The target is phosphoserine phosphatase from Micrococcales.

Target sequence: MARFLVVLDVDSTLINEEAIELIADEAGCGVEVARITERAMAGELDFADSLAKRVSTLAGLPVERLASAASRISLTAGARELVDGVHAADGVIAVVSGGFHELLDPIADALGLDAHRANRLEVADARLTGRTTGPVIDADAKAAALREWAHRFGVPLARTIAVGDGANDLAMMRAAQLSVAFCAKPVVREGAHVAVDERDLSAVLPLLGLRG

Starting binder: MRKYIKLPKTASVEQYVELLEQFKEFAEEKKDISEEAILEFVLAVNFGEYSESLYKFVKHIAELYKLEQADKQ

Computed backbone of the complex, before any changes:
Amino acid sequence: MARFLVVLDVDSTLINEEAIELIADEAGCGVEVARITERAMAGELDFADSLAKRVSTLAGLPVERLASAASRISLTAGARELVDGVHAADGVIAVVSGGFHELLDPIADALGLDAHRANRLEVADARLTGRTTGPVIDADAKAAALREWAHRFGVPLARTIAVGDGANDLAMMRAAQLSVAFCAKPVVREGAHVAVDERDLSAVLPLLGLRG
Amino acid sequence: MRKYIKLPKTASVEQYVELLEQFKEFAEEKKDISEEAILEFVLAVNFGEYSESLYKFVKHIAELYKLEQADKQ
Repeated sequence: MARFLVVLDVDSTLINEEAIELIADEAGCGVEVARITERAMAGELDFADSLAKRVSTLAGLPVERLASAASRISLTAGARELVDGVHAADGVIAVVSGGFHELLDPIADALGLDAHRANRLEVADARLTGRTTGPVIDADAKAAALREWAHRFGVPLARTIAVGDGANDLAMMRAAQLSVAFCAKPVVREGAHVAVDERDLSAVLPLLGLRG
Repeated sequence: MRKYIKLPKTASVEQYVELLEQFKEFAEEKKDISEEAILEFVLAVNFGEYSESLYKFVKHIAELYKLEQADKQ
């Protein structure tokens, strides 16, 4: 039974980058992905439609190019310190992402995360098909993951912490007992219990209240 | 007279740590961290006004306090 649960967003929180942008650059479709992102920002697409359209631009990309995209990921400052501090305090730490398992899995393994969840890219003949498989990881899916992991690890919701930066984290933040806006958009910052404005995840450690 | 800080709706890390210390003092004096005690603390630090977000925040602090006390065993 873990003492507490920390759940983080991945893109622009655990890592400095946006996963879809790294993959789009490998596929040479960054401009097209930017146009679809712009339509989503204008309210013309919901998240699932936006994800589906951006992923469709990746059709045909050799799957080995995902390793090249992953090599350009950089961990946010303090990420290792946060994971180590959580584990030293008998807590568990997990991440949930609108990005992709194909980039996230090696990071989760290297950090020793207790759980992780993201979208999956469909592959056929060693190439991306331009589709995802499985459930889309939207805001409600992030909140569901937090509740599922709290139950799995035997952590009462009263001892859960959610950390994120975007509007798609707000449902997860409401589900958690303590919400932390990490270098977040203004609307997300205003909706959180605590704001961390320095780009350093080790700043979350005092919020765990164990030793200062 | 007890002096509490007035928290903004969203606290900084430093304000959170200060509130945690104030709650520890309250809990030691009250000898009680029930929901009623938590509500009493919330009203004290928020000048008599209830705030659900502040209540959730203080309830989290109370859970951390329980863990700290258990660690002293």

All structures here are predicted, and every verdict on binding is computed from them rather than measured.

The first change is V13->Y in the binder's helix 1, where valine rests against target P206 and L207. The predicted hold on the target is far looser. The variant has no reliable pose, so a poor fit for the bulky ring is only an inference. V13 stays.

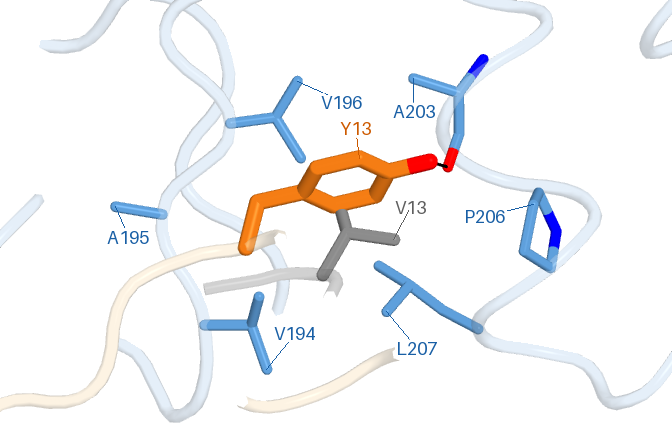
V13->Y near target P206 and L207, with the old side chain gray, the new one orange and target residues blue. In every panel, a dashed line is a polar contact in that particular model; the description keeps to bonds found in a majority of the models.

T10->Q alters a binder loop residue that hydrogen-bonds to the backbone of target R189 and A192 and lies against V194 and A195. The calculated result is a probable impairment. This variant cannot be placed with confidence either; glutamine may be too long to reproduce threonine's close bonds. T10 stays.

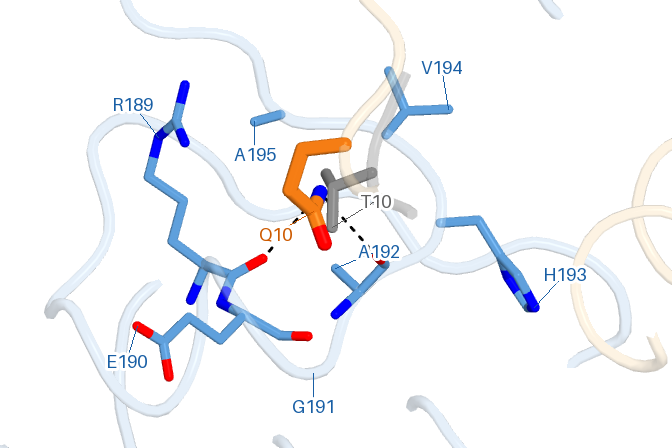
T10->Q beside the target stretch from R189 to A195.

H60->F changes a residue in binder helix 3 that touches target I161, Q177 and L178. This binder is expected to bind far more avidly than the best design so far. F60 keeps those contacts and adds R159, while binder S53 and K56 gain hydrogen bonds to target H193 and A176, respectively. A nonpolar ring probably suits I161 and L178 better than polar histidine does. The change is carried forward.

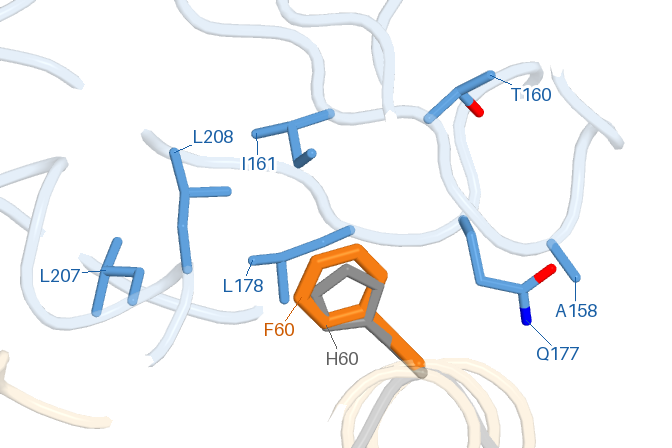
H60->F among target I161, Q177 and L178.

S12->N affects a binder loop residue that only grazes target V194 and A195. Calculations indicate that it is neutral toward complex formation. Asparagine remains just as peripheral, which may explain the indifference, and S12 is retained.

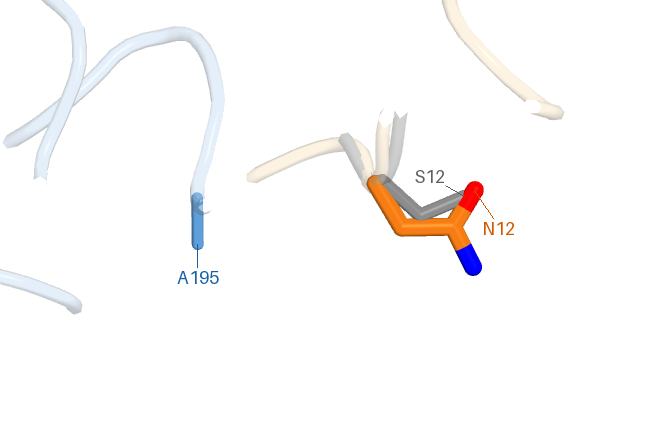
S12->N next to target A195.

L64->Y replaces a leucine in binder helix 3 that meets target L208. The target is predicted to find this a looser partner. Tyrosine still touches L208 and also reaches G209, so the contacts alone do not explain the loss. L64 stays.

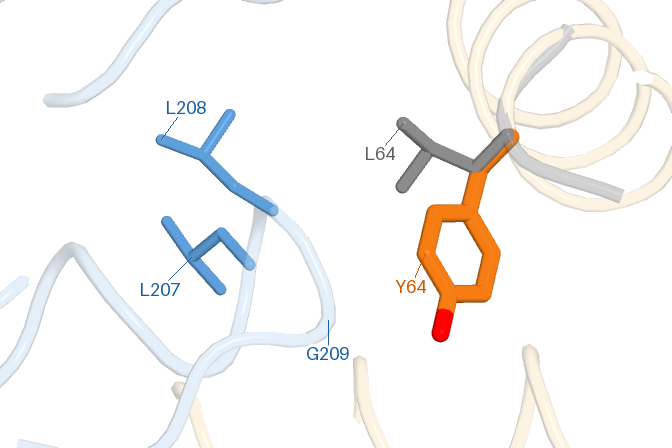
L64->Y with target L207, L208 and G209.

V13->W returns to the binder valine beside target P206 and L207. The model reports greatly impaired binding. Tryptophan touches only P206 and the binder shifts. New contacts form elsewhere, but binder T10 loses its bonds to target R189 and A192 and its packing against V194. As with tyrosine, the likely trouble is a large ring in a small space. The change is dropped.

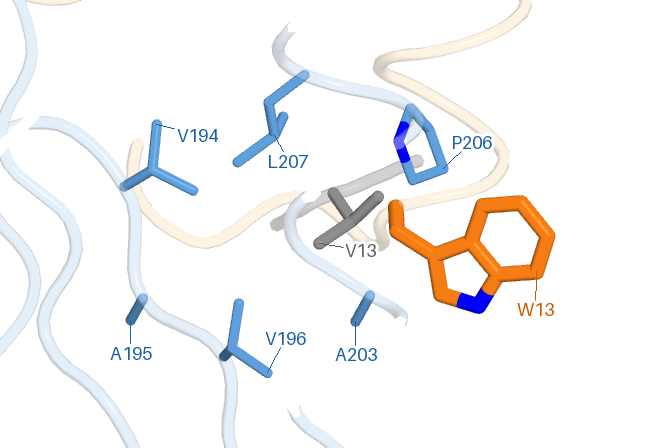
V13->W near target V194, P206 and L207.

F60->M removes the binder ring that contacts target R159, I161, Q177 and L178. The computed grip is much looser. Methionine loses L178, and hydrogen bonds from binder S53 and K56 to target H193, R174 and A176 disappear, although binder V17 picks up target P206. Hydrophobicity alone seems insufficient here without the ring's flat, rigid shape. F60 stays.

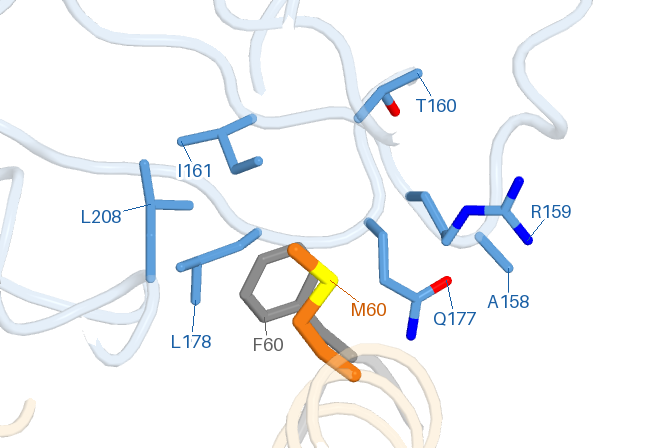
F60->M among target R159, I161, Q177 and L178.

A11->L enlarges a binder loop residue whose backbone hydrogen-bonds with that of target H193 and A195. The prediction is a probable wash. Those bonds persist, presumably because they do not involve the side chain, while binder F57 loses touch with target V194. A11 is kept.

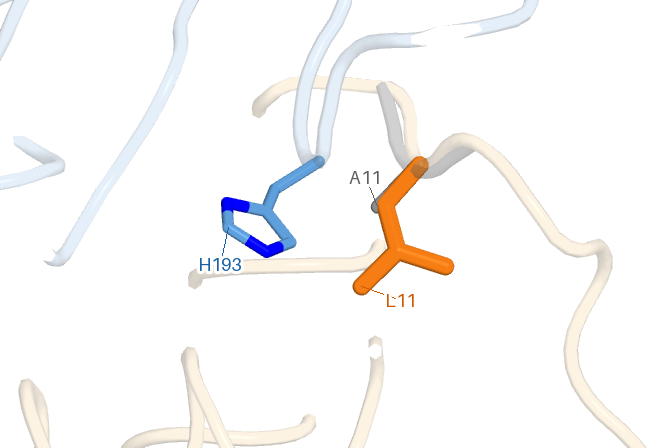
A11->L beside target H193.

F57->K puts a charge in binder helix 3, where phenylalanine lies against target L178, H193 and V194. By prediction, this binder should bind more avidly than the best design so far. Lysine gives up V194, still meets L178 and H193, and hydrogen-bonds to the H193 backbone. Binder F60 gains target L208 and binder L64 gains target F4, while the bonds from binder S53 to H193 and K56 to R174 are lost. Lysine plausibly suits this spot by packing with its hydrocarbon stem and bonding with its tip. K57 joins F60 in the best design so far.

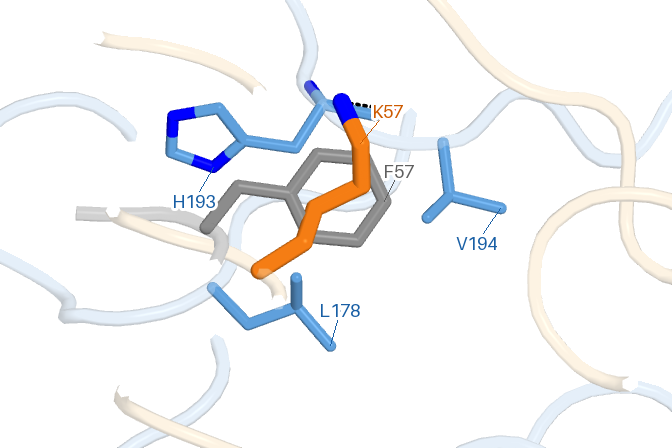
F57->K against target L178, H193 and V194.

Y16->F removes a hydroxyl from binder helix 1, where tyrosine covers target L178, V194 and L207 and bonds to the L207 backbone. In the calculations, complex formation is neither favored nor disfavored. Phenylalanine loses that bond but keeps the ring contacts, suggesting that the hydroxyl adds little. Y16 remains.

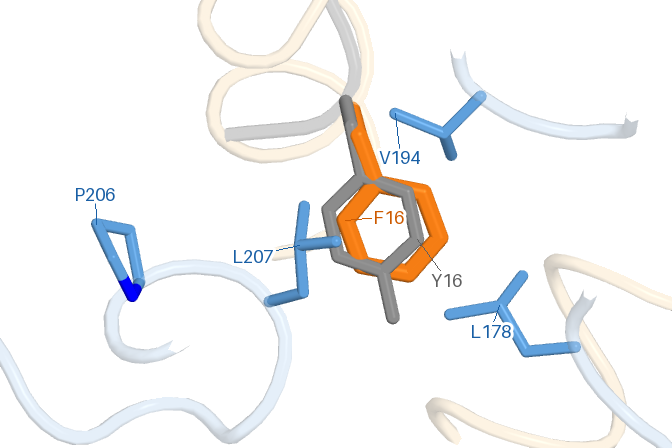
Y16->F with target L178, V194 and L207.

L20->N makes a polar residue of a leucine in binder helix 1 that brushes target P206 and G209. The target is expected to find an essentially unchanged partner. Asparagine makes no lasting contact, so leucine's light touch probably contributes little. The change is not kept.

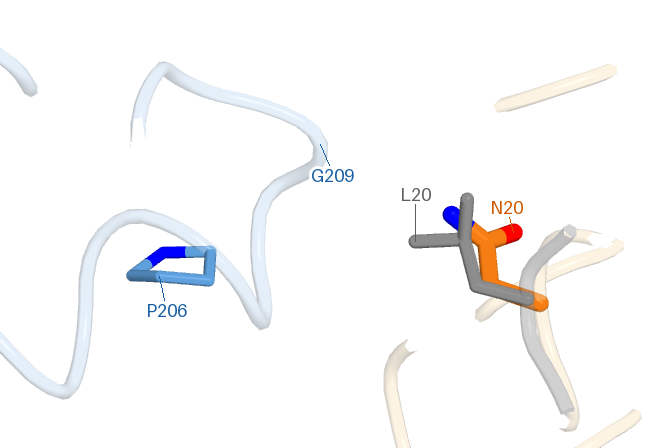
L20->N near target P206 and G209.

F60->R replaces the binder ring now lodged among target R159, I161, Q177, L178 and L208. Modelled binding is severely impaired. Arginine bonds to the Q177 backbone and lies against Q177 and H193, leaving the hydrophobic residues behind. The binder moves, gaining polar contacts through its E63, L67 and D71 but losing hydrogen bonds from its Y16 and K56. A charged group appears ill suited to this nonpolar patch, and F60 stays.

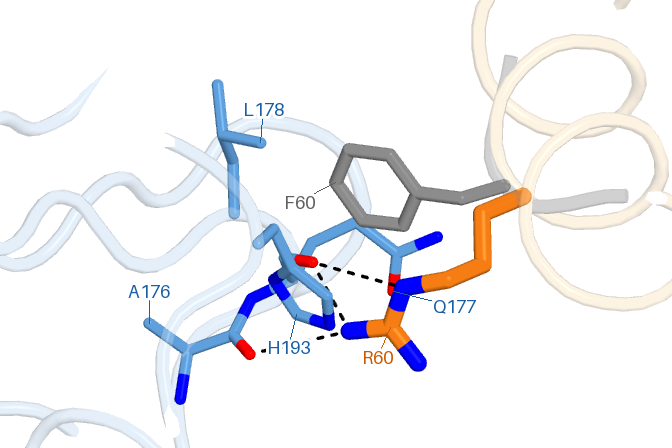
F60->R near target Q177, L178 and H193, with the old binder laid onto the new pose.

K59->S shortens a residue in binder helix 3 that leans on target Q177. The predicted hold is neither tighter nor looser. Serine scarcely reaches Q177, binder K56 loses its bond to target A176, and binder L64 leaves target F4, so these contacts seem dispensable. K59 is retained.

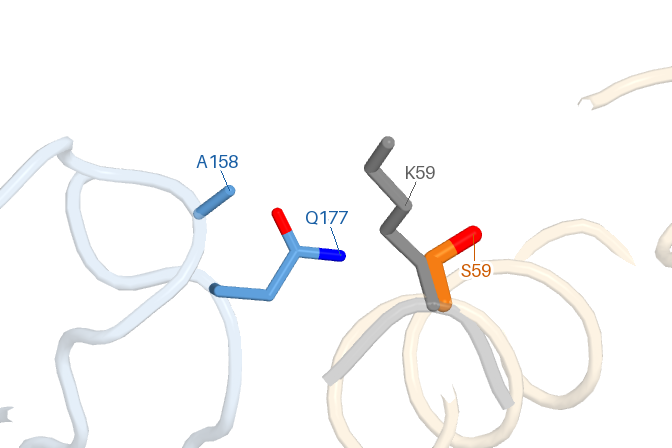
K59->S beside target A158 and Q177.

L20->S revisits the binder leucine that skims target P206 and G209. This step is computed to be a probable wash. Serine has no persistent target contact, and binder K56 regains its bond to target R174. As with asparagine, the position looks marginal. L20 stays.

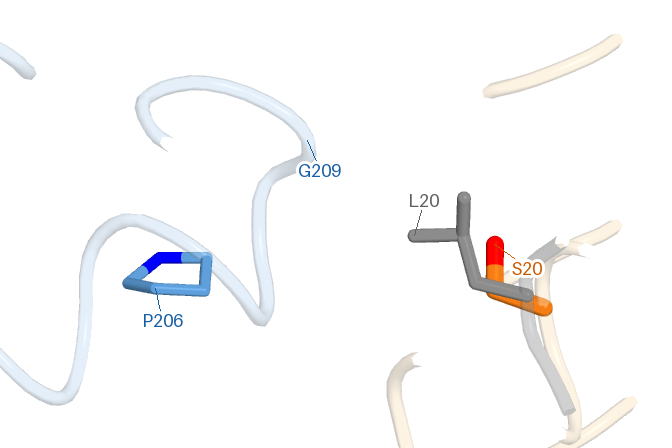
L20->S near target P206 and G209.

K56->R changes a lysine in binder helix 3 that hydrogen-bonds to target A176 and Q177 and rests on Q177 and H193. The variant is predicted to bind about as avidly as the best design so far. Arginine keeps these contacts and adds bonds to the backbone of R174 and Q177, which may merely replace bonds to water. K56 is kept.

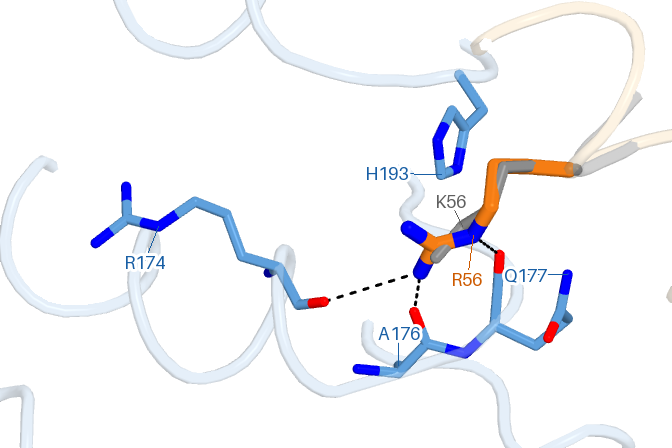
K56->R with target R174, A176, Q177 and H193.

F47->G strips the side chain from a binder loop residue with no stable target contact. Calculations find it neutral toward complex formation. Glycine makes no such contact either, consistent with a position outside the interface. F47 remains.

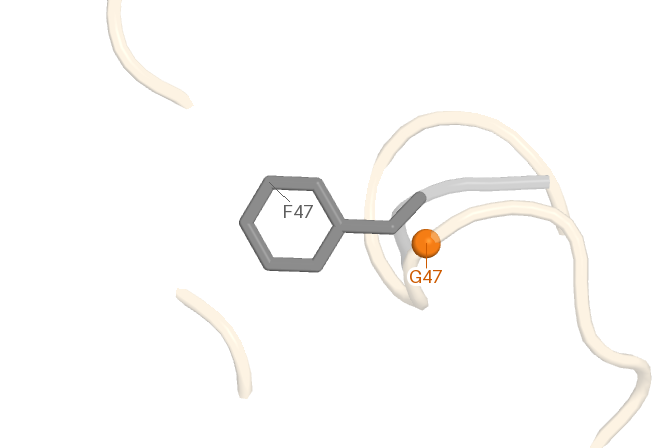
F47->G, with no target residue close enough to be drawn.

D71->E lengthens the acid in binder helix 3 that forms a salt bridge with target R3. The target is predicted to find much the same partner. Glutamate preserves that bridge, though binder E63 loses its own with target R159. Either acid apparently reaches R3, and D71 stays.

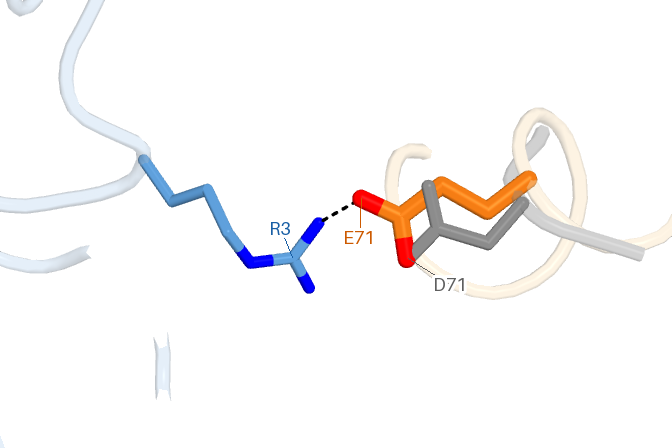
D71->E beside target R3.

The best design overall carries F57->K/H60->F. It is predicted to bind far better than the starting binder, and its interface is modelled with confidence.

Final binder: MRKYIKLPKTASVEQYVELLEQFKEFAEEKKDISEEAILEFVLAVNFGEYSESLYKKVKFIAELYKLEQADKQ

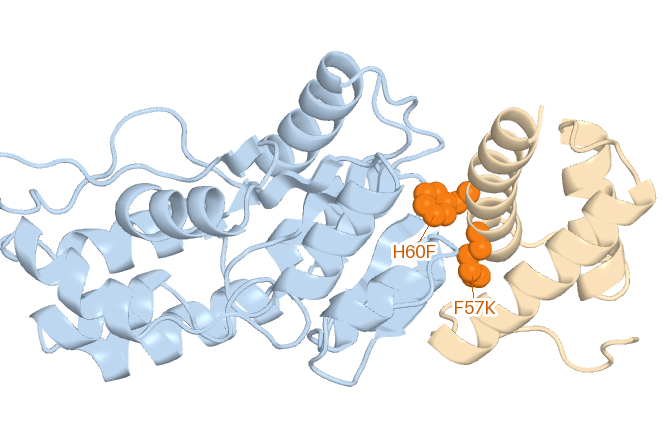
The whole final complex, with the target pale blue, the binder pale orange and the side chains that differ from the start as orange spheres.

The predictions favor, above all, a nonpolar aromatic ring at binder position 60, facing target I161, L178 and L208: phenylalanine ranks far above histidine, methionine and arginine. Nearby, they prefer lysine to phenylalanine at 57, where it can both pack and bond to the target's H193 backbone, and leucine to tyrosine at 64.

In the binder's early loop and helix 1, they favor threonine over glutamine at 10 for bonding to the target backbone, and compact valine at 13 against target P206 and L207. Binder position 11 pairs through its backbone and accepts alanine or leucine, while 16 accepts tyrosine or phenylalanine. The changes tried at binder positions 12, 20, 47, 56, 59 and 71 make little predicted difference, even when they add hydrogen bonds. The predictions advise against large rings at 13, glutamine at 10, tyrosine at 64 and giving up the phenyl ring at 60.